Q: The target is an actinomycete protein of peptidase inhibitor family I36, possibly a single domain: MRKVKMMRTAAALALAVGTMTAVTATQAQAAEAAASHGCPSGYVCAYPGAGWNGDRPSHKWYTYGAHNLSNMVGTYRLYNNQTGGATVRTCTGYNGTGCQGYLPAGWYIDKDMTPINSITLQP

The starting design is a 67-residue minibinder: QETRAERRRRKYEELRAKLEARFPDKLRSPANREKFEEMMDWIRENGPQGFASPGALAAFSIWLDKQ

Predicted complex (target, then binder):
């Protein structure tokens, strides 16, 4: 029975969680950026219309890679609040195909999202 | 009396001028110029909207340096 040895692997995962405490210092900076139009630091956010929608994003994305969209019709404000020079692209296909442009971190753009079927987040 | 199209073009040219003035050496690199021009073409199509974060120019510089 190797359950005890798996507990040691879980302790190694606890050290990985301890590495997540470096994220705690980033969260102190994110507390300032979290007031950034309701988009937490590290996120890409979308807002219906050509404004900030009272600082209430309708969509938020965090993980790198492709995110398929549904029912995003008309103009949205796309705000990249990621860190480290990470970008977001808009893609006419699903699964990050047919992507155009790069929206750098800290930037926003008002875009007709009707033809857009996915976005990609990349470092 | 500036038209909406003229205002959009002026804002685009102001953004381009600001970025080129801030990063002249980085934008001399052919690879960086290609990335910059693709982004600016996309912004021209969609309209420049601006920066919401005080670190936006620093993030742009970091992005230029990436391969």
């Amino acid at each position: 029975m190797r359950k005890v040895k798996m507990m040691r692997t879980a302790a190694a995962l606890a050290l990985a969680v301890g590495t997540m405490t470096a994220v705690t210092a980033t969260q102190a900076q994110a507390a300032e950026a979290a007031a950034s139009h309701g988009c937490p630091s590290g996120y890409v956010c979308a807002y219906p219309g050509a404004g900030w929608n009272g600082d209430r994003p309708s969509h938020k994305w965090y993980t790198y890679g492709a995110h398929n969209l549904s029912n995003m019709v008309g103009t949205y404000r796309l705000y990249n609040n990621q860190t480290g020079g990470a970008t977001v692209r808009t893609c006419t296909g699903y699964n990050g195909t047919g992507c155009q442009g790069y929206l750098p971190a800290g930037w926003y753009i008002d875009k007709d999202m009707t033809p857009i079927n996915s976005i990609t987040l990349q470092p | 009396q500036e038209t909406r199209a003229e205002r959009r073009r002026r804002k685009y040219e102001e953004l381009r001028a600001k970025l080129e003035a801030r990063f002249p050496d980085k934008l001399r690199s052919p690879a960086n110029r290609e990335k910059f021009e693709e982004m600016m073409d996309w912004i021209r199509e969609n309209g420049p909207q601006g920066f919401a974060s005080p670190g936006a120019l620093a993030a742009f510089s970091i992005w230029l340096d990436k391969q």

Where do they meet?

A: Around the target's strand from G106 to K111 and nearby loops, including Q100 to A105. Residues numbered above 67 are the target's; lower ones are the binder's unless stated. All outcomes here are predicted from computed structures, and nothing is measured.

Q: The first trial is W42D. In helix 3, W42 lies against Q100 through L103, I109 and K111. Is predicted binding weaker or stronger?

A: Much weaker, most likely, with no reliable pose. A short, charged aspartate presumably cannot cover the indole's broad footprint.

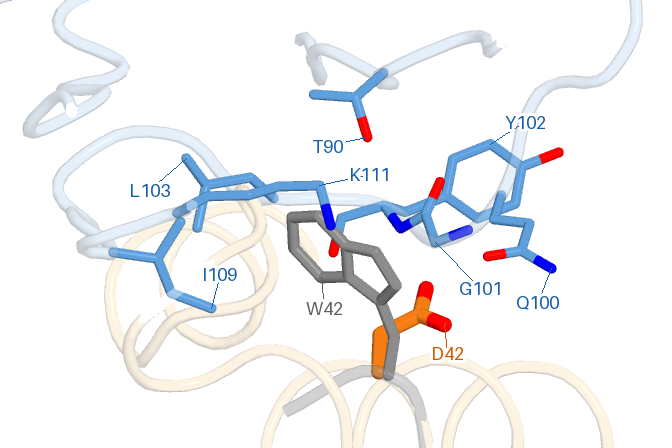
W42D on the earlier pose near Y102, I109 and K111, with old side chains gray, new ones orange and target residues blue. Dashes in these pictures mark polar contacts in a single prediction; a bond that most other predictions lack is treated as absent in the text.

Q: W63, in helix 4, rests on T87 and Y102. How does W63T change engagement?

A: It is predicted to weaken. Threonine keeps T87 and hydrogen-bonds to the G85 backbone, but loses Y102, so the ring's reach probably matters more.

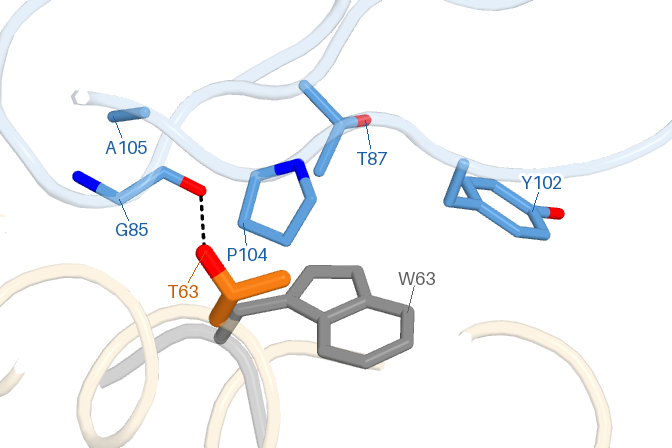
W63T with G85, T87 and Y102.

Q: E38 grazes Y102, and F60 meets W107. Does E38P+F60M qualify as an improvement?

A: No; predicted binding drops sharply, and the pose is uncertain. Proline may disrupt helix 3, or methionine may replace the aromatic contact poorly.

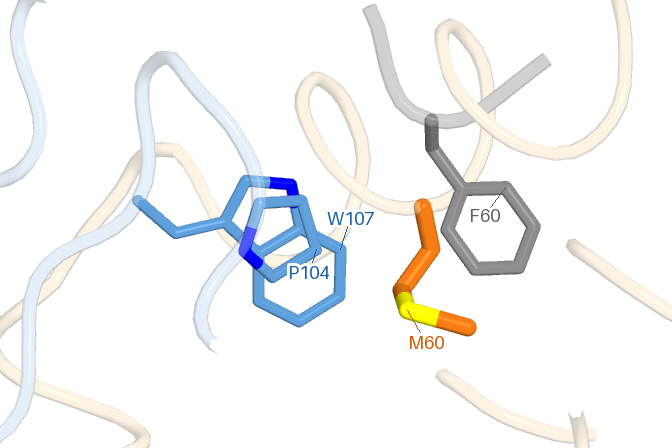
F60M on the earlier pose, with P104 and W107.

Q: I43 touches W107, while loop residue G50 forms a backbone hydrogen bond with Y108. Is I43L+G50Q a downgrade?

A: No, a predicted upgrade, and it becomes the working design. L43 still touches W107. Q50 keeps the backbone bond and adds packing and another hydrogen bond to Y108. That may explain the gain, though neither change is tried alone.

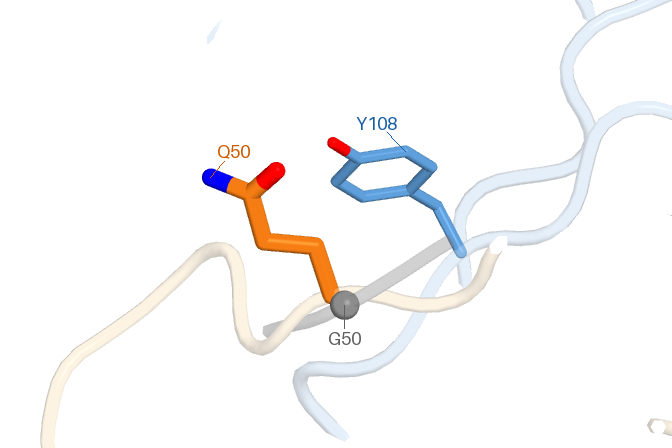
G50Q beside Y108.

Q: A52 nestles among the target's W52, Y79 and Y108 and bonds to the G106 backbone; A56 also contacts G106. Is A52F+A56Y beneficial, detrimental or neutral?

A: Strongly detrimental in the prediction, with no dependable pose. One or both rings probably overfill a close approach.

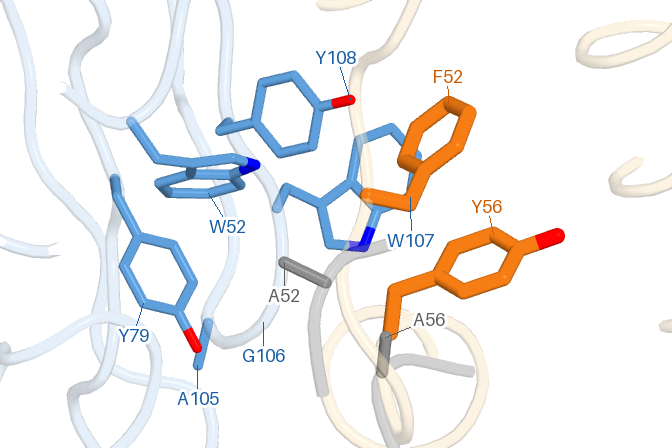
A52F+A56Y on the earlier pose, with the target's W52, Y79, G106 and Y108.

Q: Helix 1 reaches W107 through L15 and L19. Would L15V+L19V make the binder better?

A: Probably not; it looks worse. V15 still reaches W107, but V19 and M39 lose it. Shorter side chains seem to loosen the hydrophobic cradle around that ring.

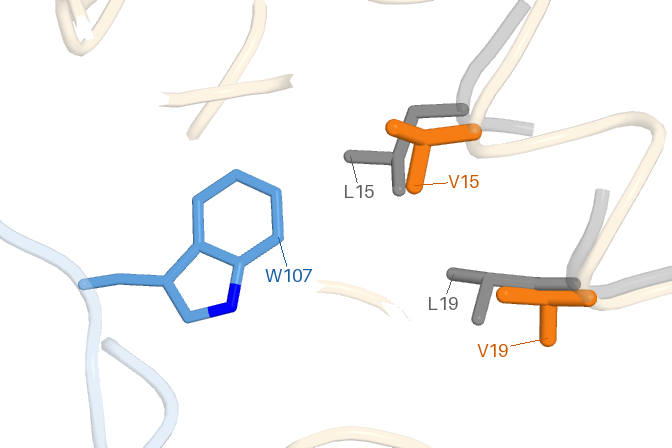
L15V+L19V near W107, with the old binder laid onto the new pose.

Q: A59 sits against A105. Is the A59I variant predicted to bind more weakly or more strongly?

A: The prediction is weaker binding, and its placement is uncertain. A branched side chain may hold helix 4 off the target.

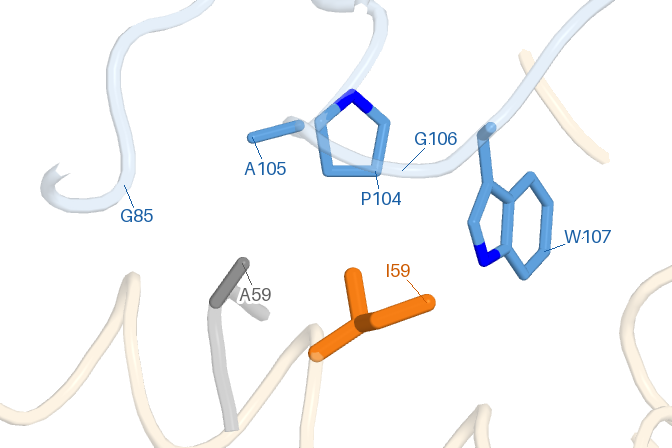
A59I with P104, A105 and G106.

Q: Those W107 and A105 contacts come up again in L19I+A59E. What happens to engagement?

A: It is expected to weaken. I19 retains W107, and E59 bonds to the G84 and G85 backbones, but Q50 loses both hydrogen bonds to Y108. The new bonds may come at the cost of alignment along the strand.

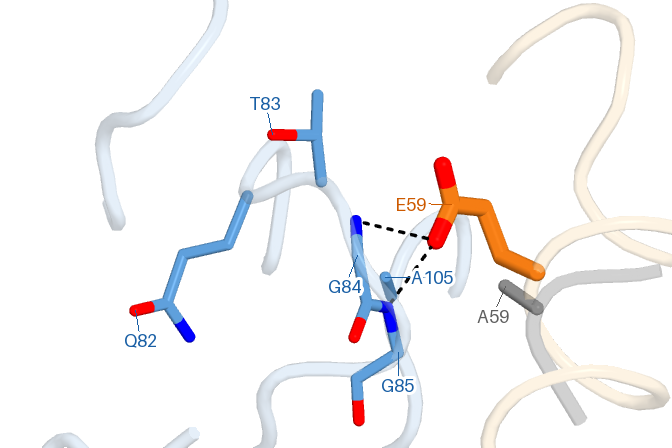
A59E with G84, G85 and A105.

Q: In the loop, G47 brushes D110 and F51 leans on W107. Does G47D+F51W make the cut?

A: No; modelled binding falls steeply, without a trustworthy pose. Aspartate could repel D110 or strain the turn, and tryptophan could crowd the strand.

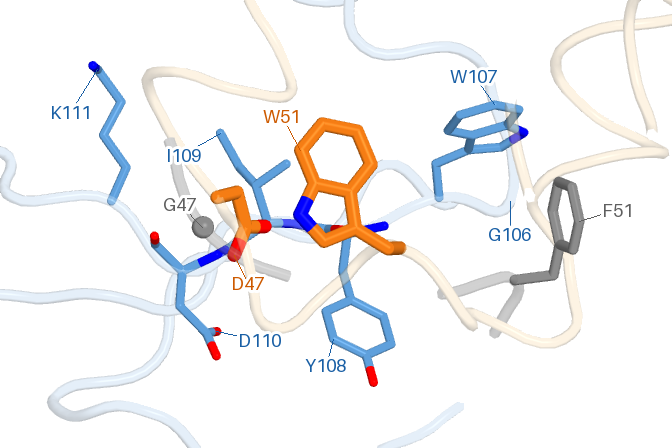
G47D+F51W on the earlier pose, with W107 and D110.

Q: N46 touches K111 and hydrogen-bonds to it. Should N46R count as a downgrade?

A: Yes, a large predicted one, with no settled pose. Asparagine can accept a hydrogen bond from lysine, whereas arginine likely brings repulsion and excess bulk.

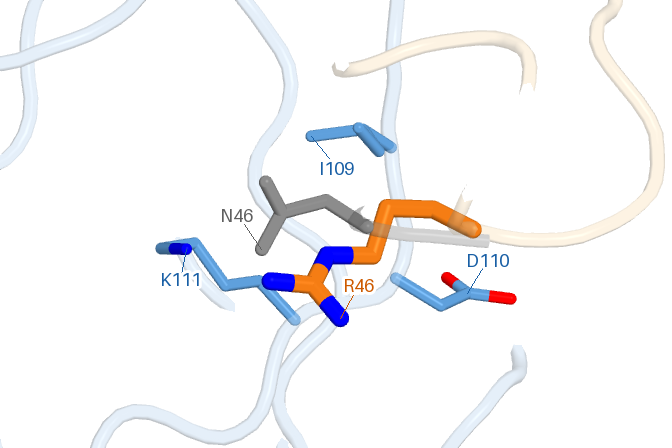
N46R with I109, D110 and K111.

Q: A56 contacts G106, and I62 lies over G84 and G85. Which label fits A56L+I62V?

A: Detrimental, heavily so in the prediction, and the pose is unresolved. Crowding at 56 would also fit the tyrosine trial, but neither trial isolates it.

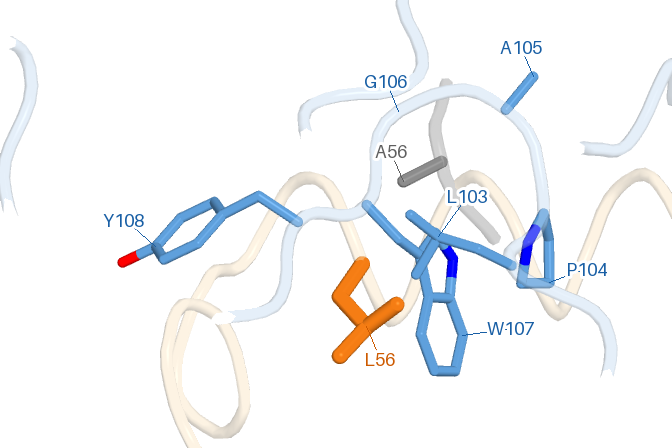
A56L on the earlier pose, with A105, G106 and W107.

Q: G55, just before helix 4, has no steady target contact. Would G55R help?

A: Probably, yes, and it joins the working design. Arginine hydrogen-bonds to N81 and the Q82 backbone. Its long polar reach seems to outweigh several lost contacts, including one bond from Q50 to Y108.

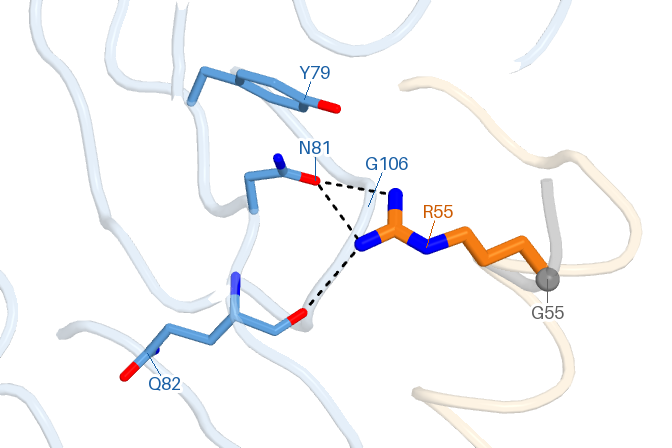
G55R with N81 and Q82.

Q: Q50I+R55I replaces that arginine and the glutamine, which now touches W107 and bonds to the Y108 backbone. Is the expected binding weaker or stronger?

A: Far weaker, most likely, with no credible pose. Isoleucine side chains cannot hydrogen-bond, and their branching may distort the loop.

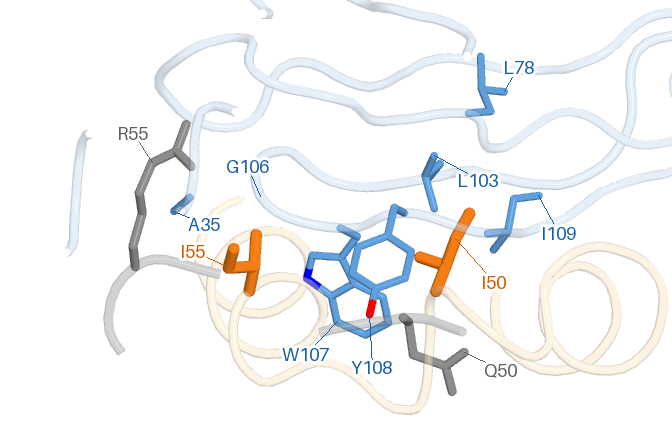
Q50I+R55I on the earlier pose, with G106, W107 and Y108.

Q: F51 now rests on Y108, and A59 on A105. How does F51P+A59G affect engagement?

A: Predicted engagement is about unchanged, so the working design stays. Both new residues only skim the target, while W63 gains P104 and K66 bonds to the G84 backbone, perhaps compensating.

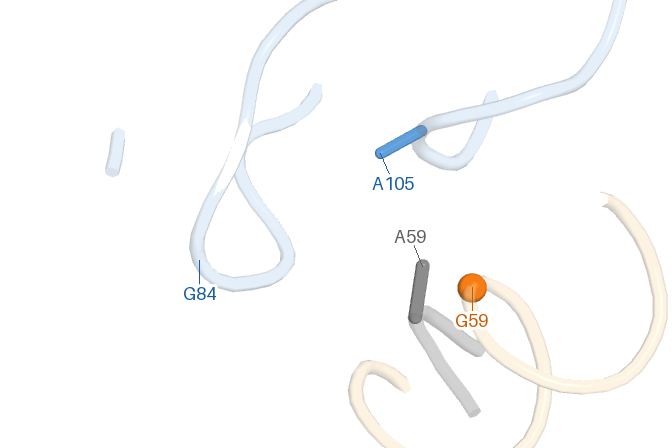
A59G with G84 and A105.

Q: L19 touches W107, and R55 bonds to N81 and Q82. Does L19T+R55V earn a place?

A: No; predicted binding plunges, leaving no clear pose. Threonine offers W107 less hydrophobic surface, and valine lacks arginine's polar tip. Either could be responsible.

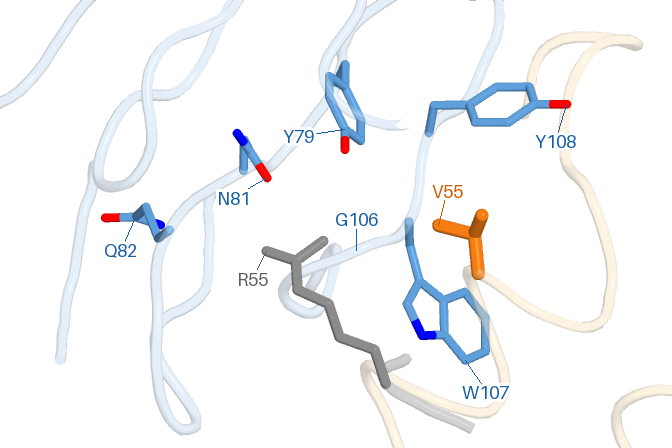
R55V on the earlier pose, with N81 and Q82.

Q: G47 now skims I109; K66 touches G85 and bonds to the P123 backbone. Is G47S+K66R a step down?

A: Yes, a predicted downgrade. S47 bonds to the Y108 backbone and R66 to that of G84, but L15, L19 and M39 all lose W107. That packing is probably worth more.

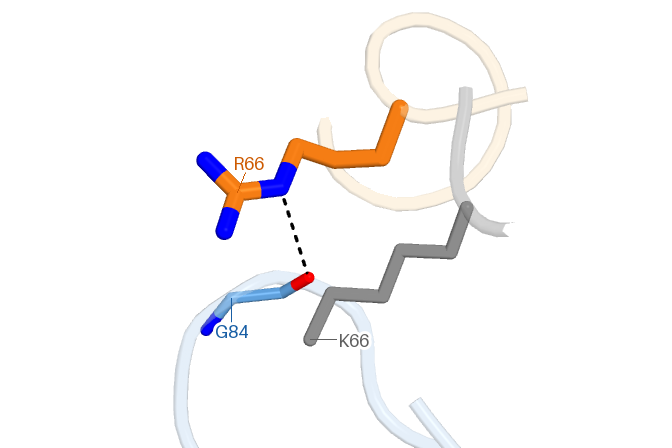
K66R near G84, with the old binder laid onto the new pose.

Q: Q49 contacts Y108, and I62 covers G84 and G85. How would you label Q49P+I62A?

A: Strongly beneficial in the prediction, and both changes are kept. P49 meets W107, while A62 hardly reaches the glycines. F51 regains W107 and Q50 its extra Y108 bond, although R55 leaves N81 and Q82. Proline may stiffen the loop, or alanine may let helix 4 settle; their shares are unknown.

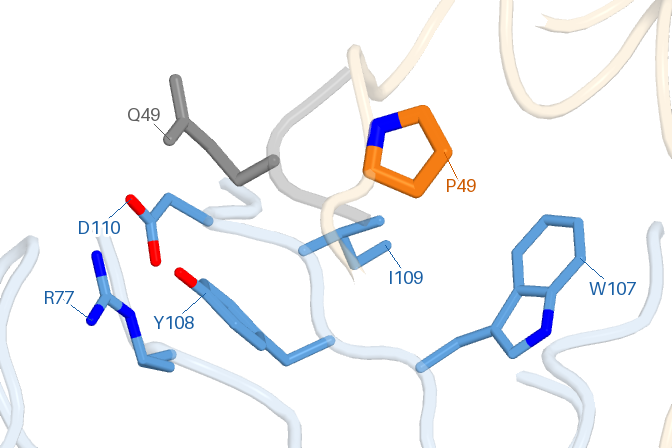
Q49P with W107 and Y108.

Q: S53 lightly brushes Y79 and G106. Would S53T make the binder better?

A: Probably not; it looks much worse. T53 has no steady target contact, and A52 loses the target's W52, although R55 regains N81 and Q82. The contacts hardly explain so large a drop; branching may disturb the loop.

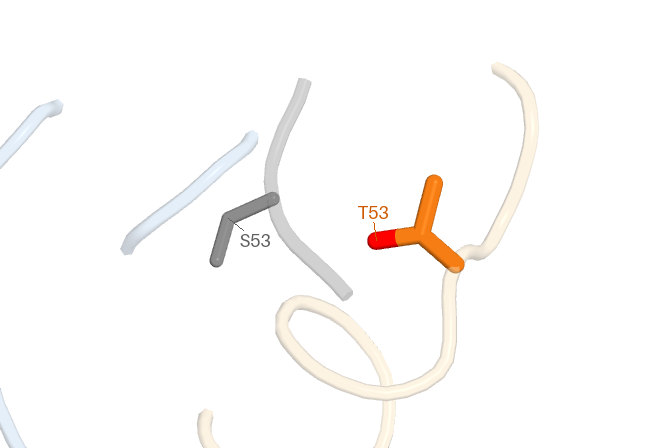
S53T, with the old binder laid onto the new pose and no target residue near enough to draw.

Q: Which design comes out best?

A: The one carrying I43L+Q49P+G50Q+G55R+I62A, predicted to bind far better than the start, with a confidently modelled interface: QETRAERRRRKYEELRAKLEARFPDKLRSPANREKFEEMMDWLRENGPPQFASPRALAAFSAWLDKQ

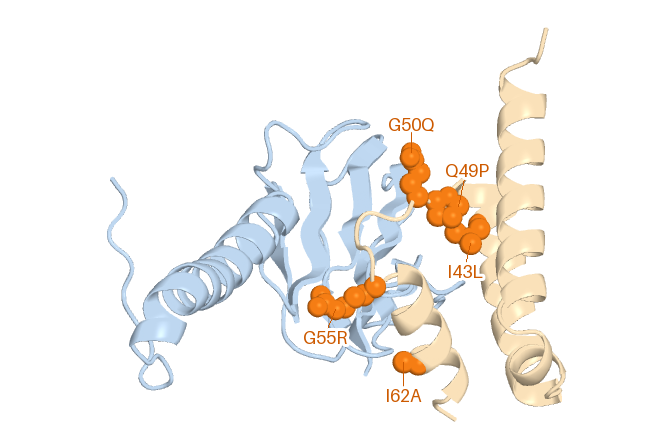
The final complex, target pale blue and binder pale orange, with changed side chains as orange spheres.

Q: What does this target want from a binder?

A: The predictions favor a hydrophobic cradle for W107, built from L15, L19, M39, P49, F51 and F60. They favor tryptophan at 42, spanning Q100 to L103, I109 and K111, and at 63, reaching T87 and Y102. Along the strand, Q50 and A52 make backbone bonds to Y108 and G106, while neutral, polar N46 suits K111. Arginine is favored at 55, where it ends in a salt bridge with the target's E32, and E38 forms another with R89.

Small residues appear to suit 52, 56 and 59, and the best design also has alanine at 62, though of these positions only 59 is varied alone. The predictions argue against shrinking either tryptophan, arginine at 46, threonine at 53, and trading W107 packing for extra hydrogen bonds.